Interviewer: A histidine sits in a loop of our target, a nonstructural protein from unclassified Microviridae, facing a nanobody.

The target sequence is: MLSKLFGIYDSKVGAWLQPFYSQSVGSAERAIERLVADPEHNFCQYASDFTLFELGSFDDATGLHSMLSTPHSLGLFVNYKRRNLEETAVSRVSG

The starting nanobody is: EVQLVESGGGVVQPGGSLRLSCVASRIKVGDRIMAWYRQTPGNQRDWLATILPLGGPYYADSVKGRFTVSRDNAKNTVYLQMNSLRPEDTALYYCRDMDTKYWGQGTLVTVSS

Predicted starting complex, target first:
Amino acid sequence: MLSKLFGIYDSKVGAWLQPFYSQSVGSAERAIERLVADPEHNFCQYASDFTLFELGSFDDATGLHSMLSTPHSLGLFVNYKRRNLEETAVSRVSG
Amino acid sequence: EVQLVESGGGVVQPGGSLRLSCVASRIKVGDRIMAWYRQTPGNQRDWLATILPLGGPYYADSVKGRFTVSRDNAKNTVYLQMNSLRPEDTALYYCRDMDTKYWGQGTLVTVSS
């Protein structure tokens, strides 16, 4: 099975966070959308500091990574925060 | 509906350790983005830690190096191992599936001599 490897770069610190795997770019982006949807989460609060990158892939049949020659930017977390605001614009508050 | 039940809180001396548990129903914790938060009276909830299905974890600076999030998929349980506890860690602790709207009652941790 081929998994894609993703990184999160923190421009405030100048360092990469622990990486993660996902089956696709779409599933990785959905994970970021969920993380930035919570106003109490640091990824939401500092969304302009974090960037999602695709780094490569991993083949569990061979145990080998295939790395991109350059990390491929998938955008700042603040871009995913804007997508969530559009999706939640019709949400109701229930009490 | 999704239910998350936190436990393992208690009274502990400064420098001590506790392990919190979060047992889930109607979801598989191994397939979800799971997180821990805490709250003191009169304040907003603070995010502490997040674990992804295949990666992370990620921690708030205030707990990095002291707290460890993990899970046991067979028990459908998420854990928060808390070491080197300080009085300022006294709070009500909650776990969360990042898709849920609910905050349960949580589990109380009191750090005092």
């Amino acid at each position: 099975m081929l998994s894609k490897l993703f990184g999160i770069y923190d421009s405030k610190v100048g360092a990469w966070l622990q990486p993660f795997y996902s089956q696709s770019v779409g599933s990785a982006e959905r994970a970021i959308e969920r993380l930035v949807a919570d106003p109490e989460h640091n990824f939401c609060q500092y969304a302009s500091d974090f960037t999602l990158f695709e780094l490569g892939s991993f083949d569990d049949a061979t145990g080998l990574h295939s790395m991109l020659s350059t990390p491929h930017s998938l955008g700042l977390f603040v871009n995913y925060k804007r997508r969530n605001l559009e999706e939640t614009a019709v949400s109701r508050v229930s009490g | 509906e999704v239910q998350l039940v936190e436990s393992g809180g208690g009274v502990v001396q400064p420098g001590g350790s506790l392990r919190l548990s979060c047992v889930a129903s109607r979801i598989k914790v191994g397939d979800r983005i799971m997180a821990w938060y805490r709250q003191t009276p009169g304040n907003q909830r603070d995010w502490l830690a997040t674990i992804l299905p295949l990666g992370g974890p990620y921690y708030a600076d205030s707990v990095k190096g002291r707290f460890t999030v993990s899970r046991d998929n067979a028990k459908n349980t998420v854990y928060l191992q808390m070491n080197s506890l300080r009085p300022e860690d006294t709070a009500l602790y909650y776990c969360r599936d990042m898709d849920t709207k609910y905050w349960g009652q949580g589990t109380l941790v009191t750090v005092s001599s």

What holds them together?

Designer: Numbering each chain sequentially, that histidine is the target's H41, hydrogen-bonded to the nanobody's W47 and T50. CDR2 lies along target residues 17 to 21, and CDR3 reaches the target's R34 and D38. Every structure and outcome here is computed, not measured.

Interviewer: Is binding lost with T to G at nanobody position 50?

Designer: Yes, predicted binding declines sharply, and no reliable complex emerges. Glycine lacks the hydroxyl that bonds to the target's H41, which probably matters.

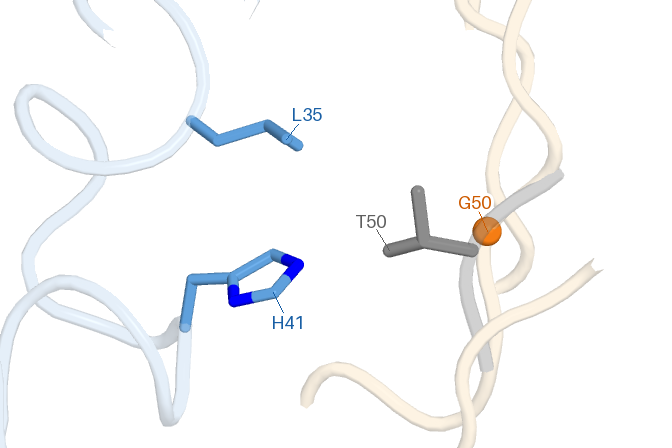
T to G at position 50 near target L35 and H41, with the old side chain gray, the new residue orange and the target blue. These views use one predicted model apiece and draw its polar contacts as dashes; only those that persist from model to model count as bonds in the text.

Interviewer: Would L to T at position 54, with Y to F at 58, disrupt binding?

Designer: Yes, modelled binding suffers. F58 keeps the target's I8, L17 and F43 but, lacking a hydroxyl, loses the bond to Q18's backbone. T54 still touches target Y21, though their backbones no longer pair, nor do those of G56 and target P19. Either mutation could be responsible.

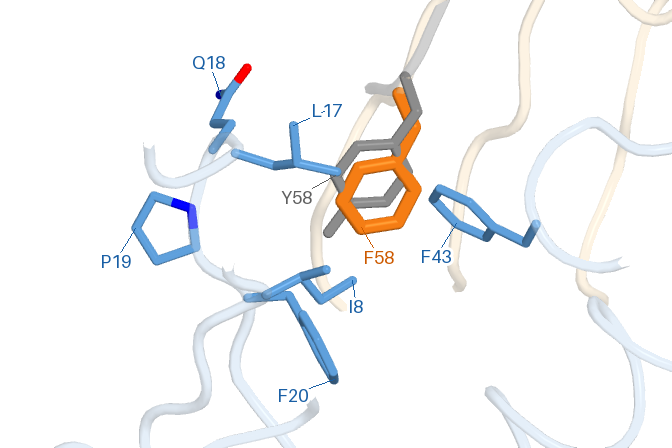
Y to F at position 58, with target I8, L17, Q18 and F43.

Interviewer: Is complex formation favoured or disfavoured by I to F at position 33, in CDR1?

Designer: Disfavoured, by prediction. The ring adds target L35 to the existing A31 contact, but G56 loses its bond to target P19. Extra bulk against the helix may shift CDR2.

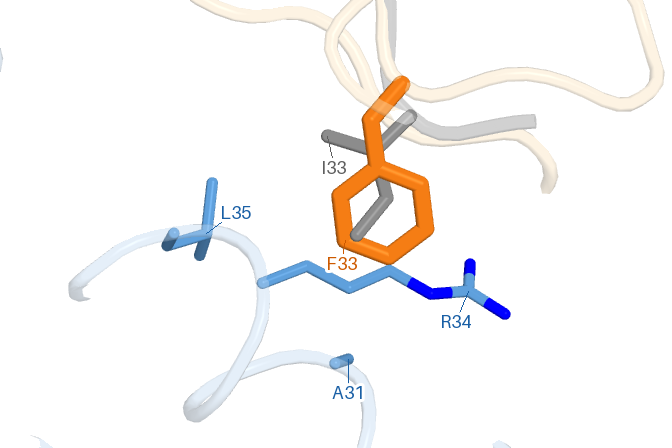
I to F at position 33, with target A31, R34 and L35.

Interviewer: Is T to I at position 50, with L to I at 52, a downgrade from the best design so far?

Designer: Yes, a large predicted downgrade, with no dependable placement. Isoleucine cannot hydrogen-bond to target H41, and its branching at 52 may spoil leucine's fit against target F20.

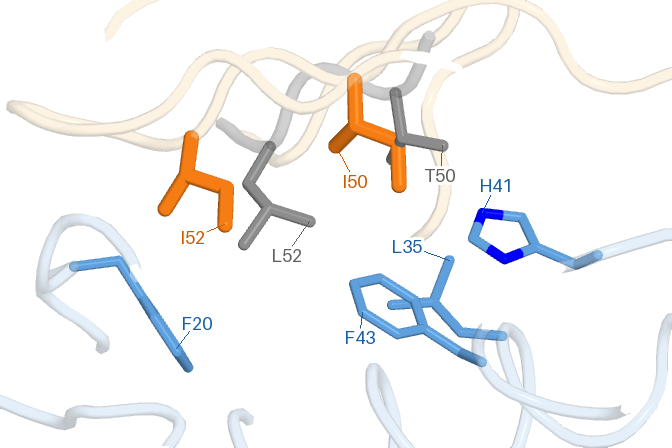
T to I at position 50 and L to I at 52, with target F20 and H41.

Interviewer: Is binding lost with Y to I at position 58?

Designer: Yes, predicted binding falls steeply and the pose becomes uncertain. Isoleucine is hydrophobic, but probably too short to span the target's I8, L17 and F43, and it has no hydroxyl.

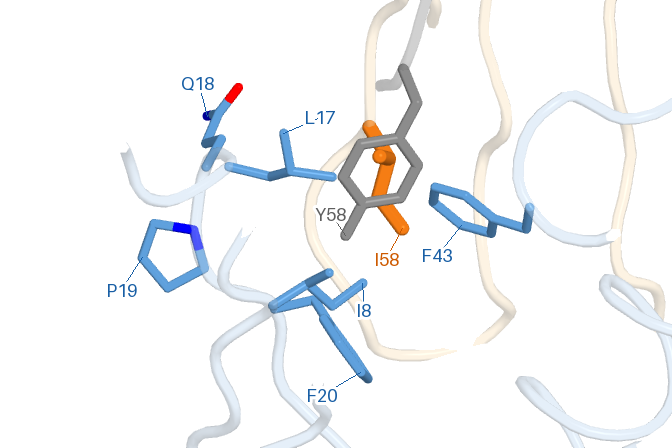
Y to I at position 58, with target I8, L17, Q18 and F43.

Interviewer: Would G to S at position 56, with Y to F at 58, disrupt binding?

Designer: Yes, binding is expected to weaken. S56 touches target F20 and bonds to Y21's backbone, replacing glycine's bond to P19. F58 trades target L17 and Q18 for F20, and L54 loses its backbone pairing. New contacts with target S22 and E40 apparently don't compensate.

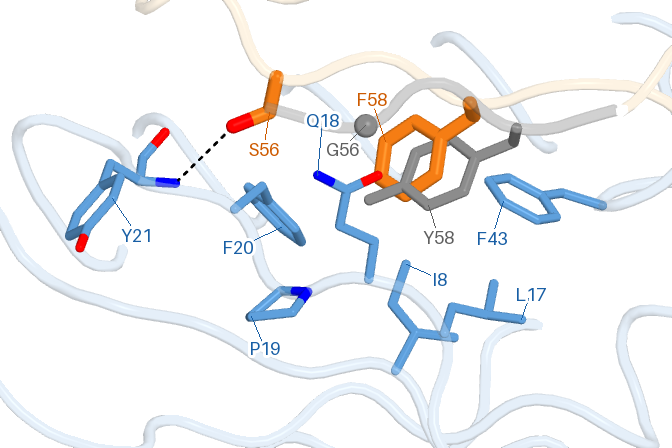
G to S at position 56 and Y to F at 58, with target Q18, P19, F20 and Y21.

Interviewer: Is the complex favoured or disfavoured by P to Q at position 57, with R to D at 96?

Designer: Strongly disfavoured in the model, which finds no convincing arrangement. P57 only grazes target Q18, whereas R96 forms a salt bridge with target D38. Putting two acids together is the likelier problem.

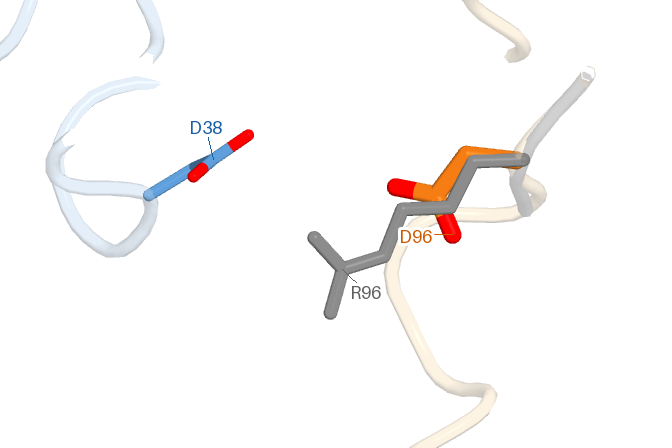
R to D at position 96, overlaid on the earlier pose, with target D38.

Interviewer: Should G to W at position 55 be considered a downgrade?

Designer: Yes, a severe one by prediction, leaving the docking unresolved. G55 only brushes target P19 and F20, but the loop may need glycine's flexibility or lack room for tryptophan.

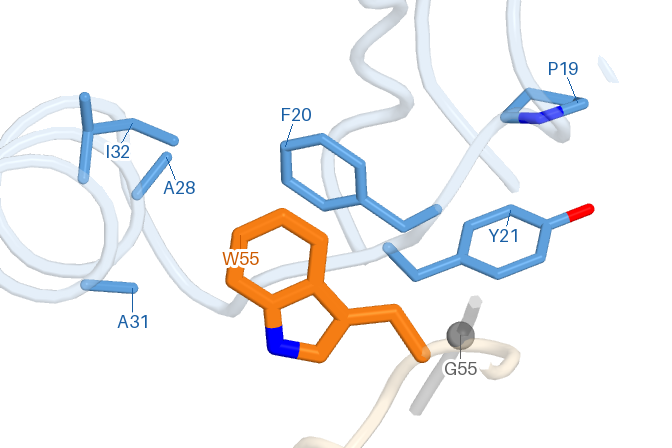
G to W at position 55, with target P19, F20 and Y21.

Interviewer: Is binding lost with T to R at position 50, plus L to I at 52?

Designer: Yes, computed binding drops heavily, without a trustworthy pose. Arginine can donate hydrogen bonds but is probably too long for threonine's place beside target H41. Isoleucine's share is again unknown.

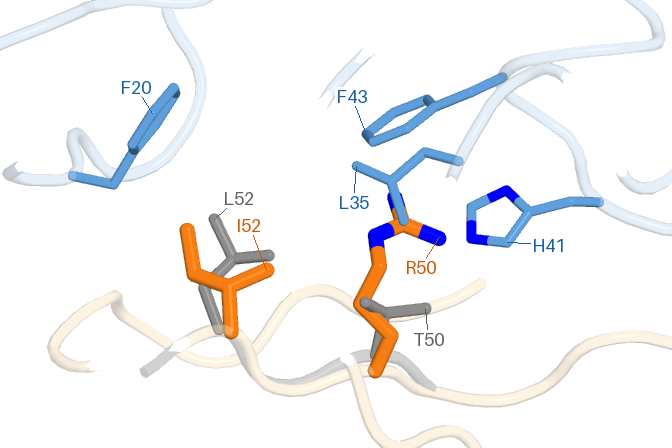
T to R at position 50 and L to I at 52, overlaid on the earlier pose, with target F20 and H41.

Interviewer: Would Y to R at position 58 disrupt binding?

Designer: Yes, predicted binding is badly disrupted, and no clear complex forms. A charge presumably suits the target's hydrophobic I8, L17 and F43 far less than tyrosine's ring does.

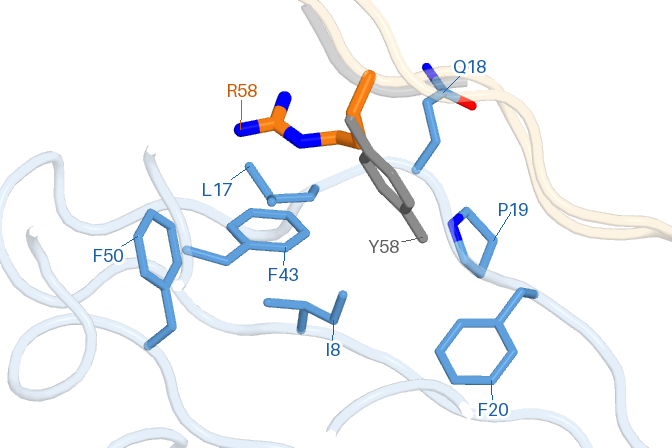
Y to R at position 58, overlaid on the earlier pose, with target I8, L17 and F43.

Interviewer: Is association favoured or disfavoured by L to Y at position 52, with P to T at 57?

Designer: Heavily disfavoured in the prediction, with no settled orientation. Tyrosine may crowd target F20, where leucine fits, but I can't separate that from the change beside target Q18.

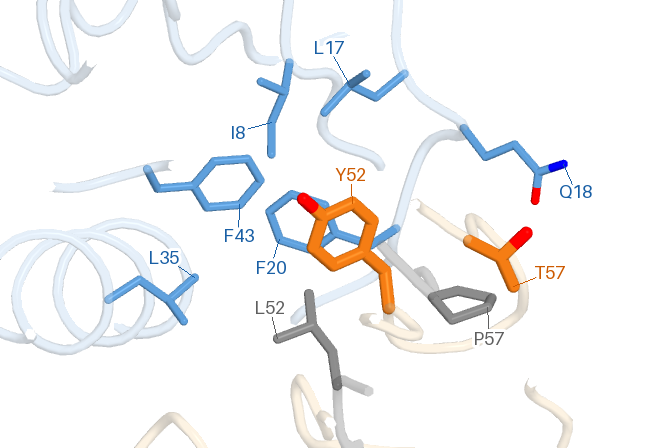
L to Y at position 52 and P to T at 57, with target Q18 and F20.

Interviewer: Is G to Y at position 56 a downgrade?

Designer: Yes, a predicted downgrade, and the pose is doubtful. Glycine's backbone bonds to the target's P19, a close approach that a side chain may hinder.

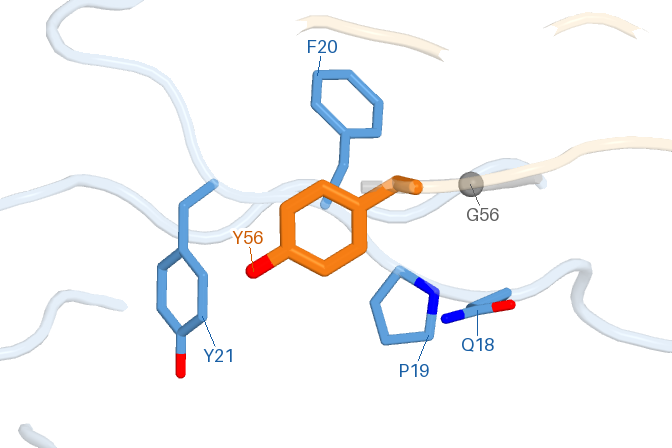
G to Y at position 56, with target P19, F20 and Y21.

Interviewer: Is binding lost with L to M at position 52, plus D to N at 99?

Designer: No, predicted binding improves, making this mutant the best design so far. M52 touches target F20 as leucine does, while N99 stays against target R34 without the salt bridge. Flexible methionine may fit better, but the contacts don't explain the gain.

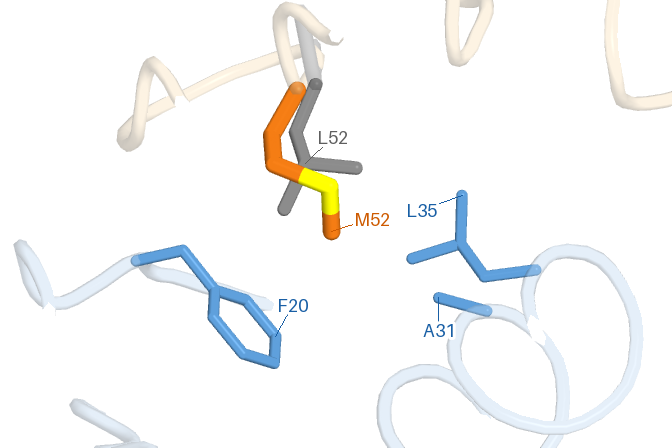
L to M at position 52, with target F20, A31 and L35.

Interviewer: Would M back to L at position 52, with L to I at 54, disrupt binding?

Designer: Yes, modelled binding weakens, so M52 and L54 stay. The contacts with target F20 and Y21 persist, backbone bond included, and offer no explanation.

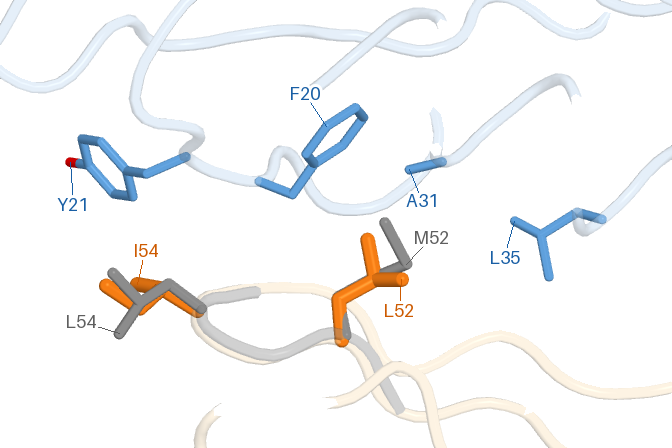
M to L at position 52 and L to I at 54, with target F20 and Y21.

Interviewer: Is the complex favoured or disfavoured by D to E at position 31, with N back to D at 99?

Designer: Neither; the prediction is essentially unchanged, and D31 and N99 stay. Neither acid at 31 holds a steady contact, and D99 regains the salt bridge to target R34 without evident benefit. That suggests methionine drives the earlier gain.

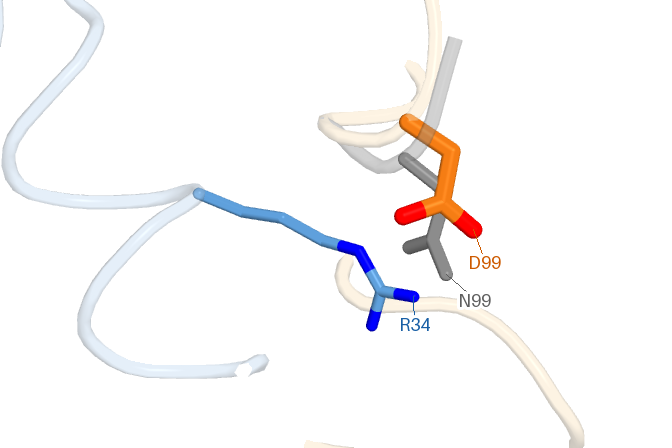
N to D at position 99, with target R34.

Interviewer: Is R to G at position 96 a downgrade from the best design so far?

Designer: Yes, a large computed downgrade, with no credible pose. This mutation alone removes the partner of target D38, so that salt bridge looks important.

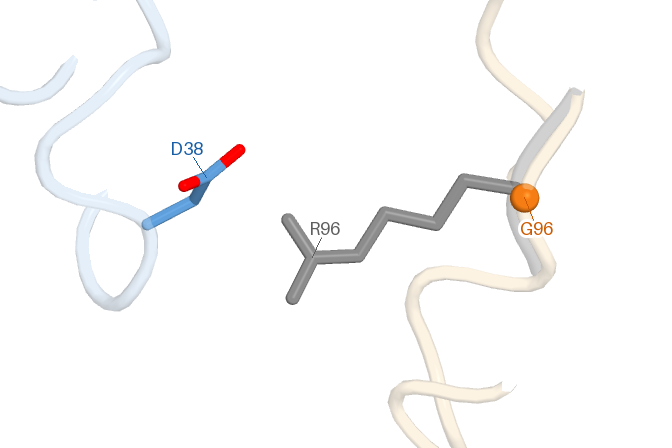
R to G at position 96, overlaid on the earlier pose, with target D38.

Interviewer: Is binding lost with P to L at position 57?

Designer: No, predicted binding gains, and this mutation is kept. Where proline only grazes target Q18, leucine rests against it and forms a backbone hydrogen bond, plausibly through the amide hydrogen proline lacks. Glutamine and threonine have that hydrogen too, but their companion mutations may mask any benefit.

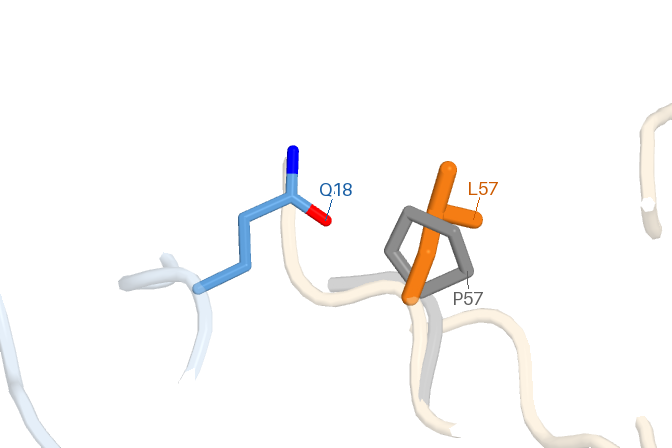
P to L at position 57, with target Q18.

Interviewer: Which design comes out best overall?

Designer: The one carrying M52, L57 and N99. It is predicted to bind far better than the start, with moderate confidence in the interface.

Its sequence is: EVQLVESGGGVVQPGGSLRLSCVASRIKVGDRIMAWYRQTPGNQRDWLATIMPLGGLYYADSVKGRFTVSRDNAKNTVYLQMNSLRPEDTALYYCRDMNTKYWGQGTLVTVSS

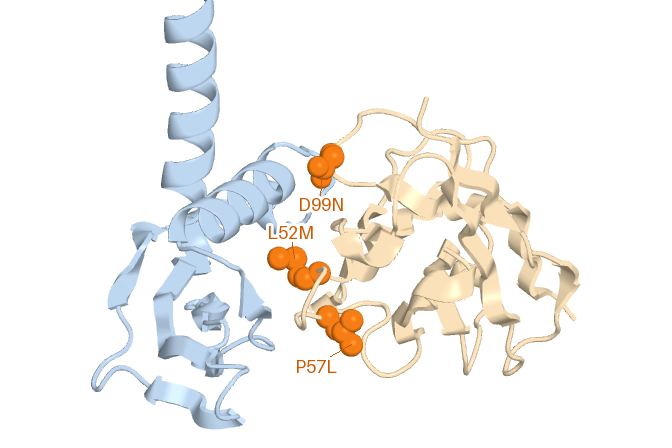
The final complex, with the target pale blue, the nanobody pale orange and the changed side chains as orange spheres.

Interviewer: What does this target want from a binder?

Designer: The predictions favor small, polar T50 beside target H41, positive R96 opposite target D38, and Y58, with its ring on target I8, L17 and F43 and its hydroxyl toward Q18. They favor flexible, hydrophobic M52 against target F20 and L35, and backbone bonds from L54, G56 and L57 to target Y21, P19 and Q18. A charge at 99 appears optional. They argue against replacing the glycines at 55 and 56, enlarging I33, putting aliphatic or charged side chains at 58, or leaving target H41 or D38 without these partners.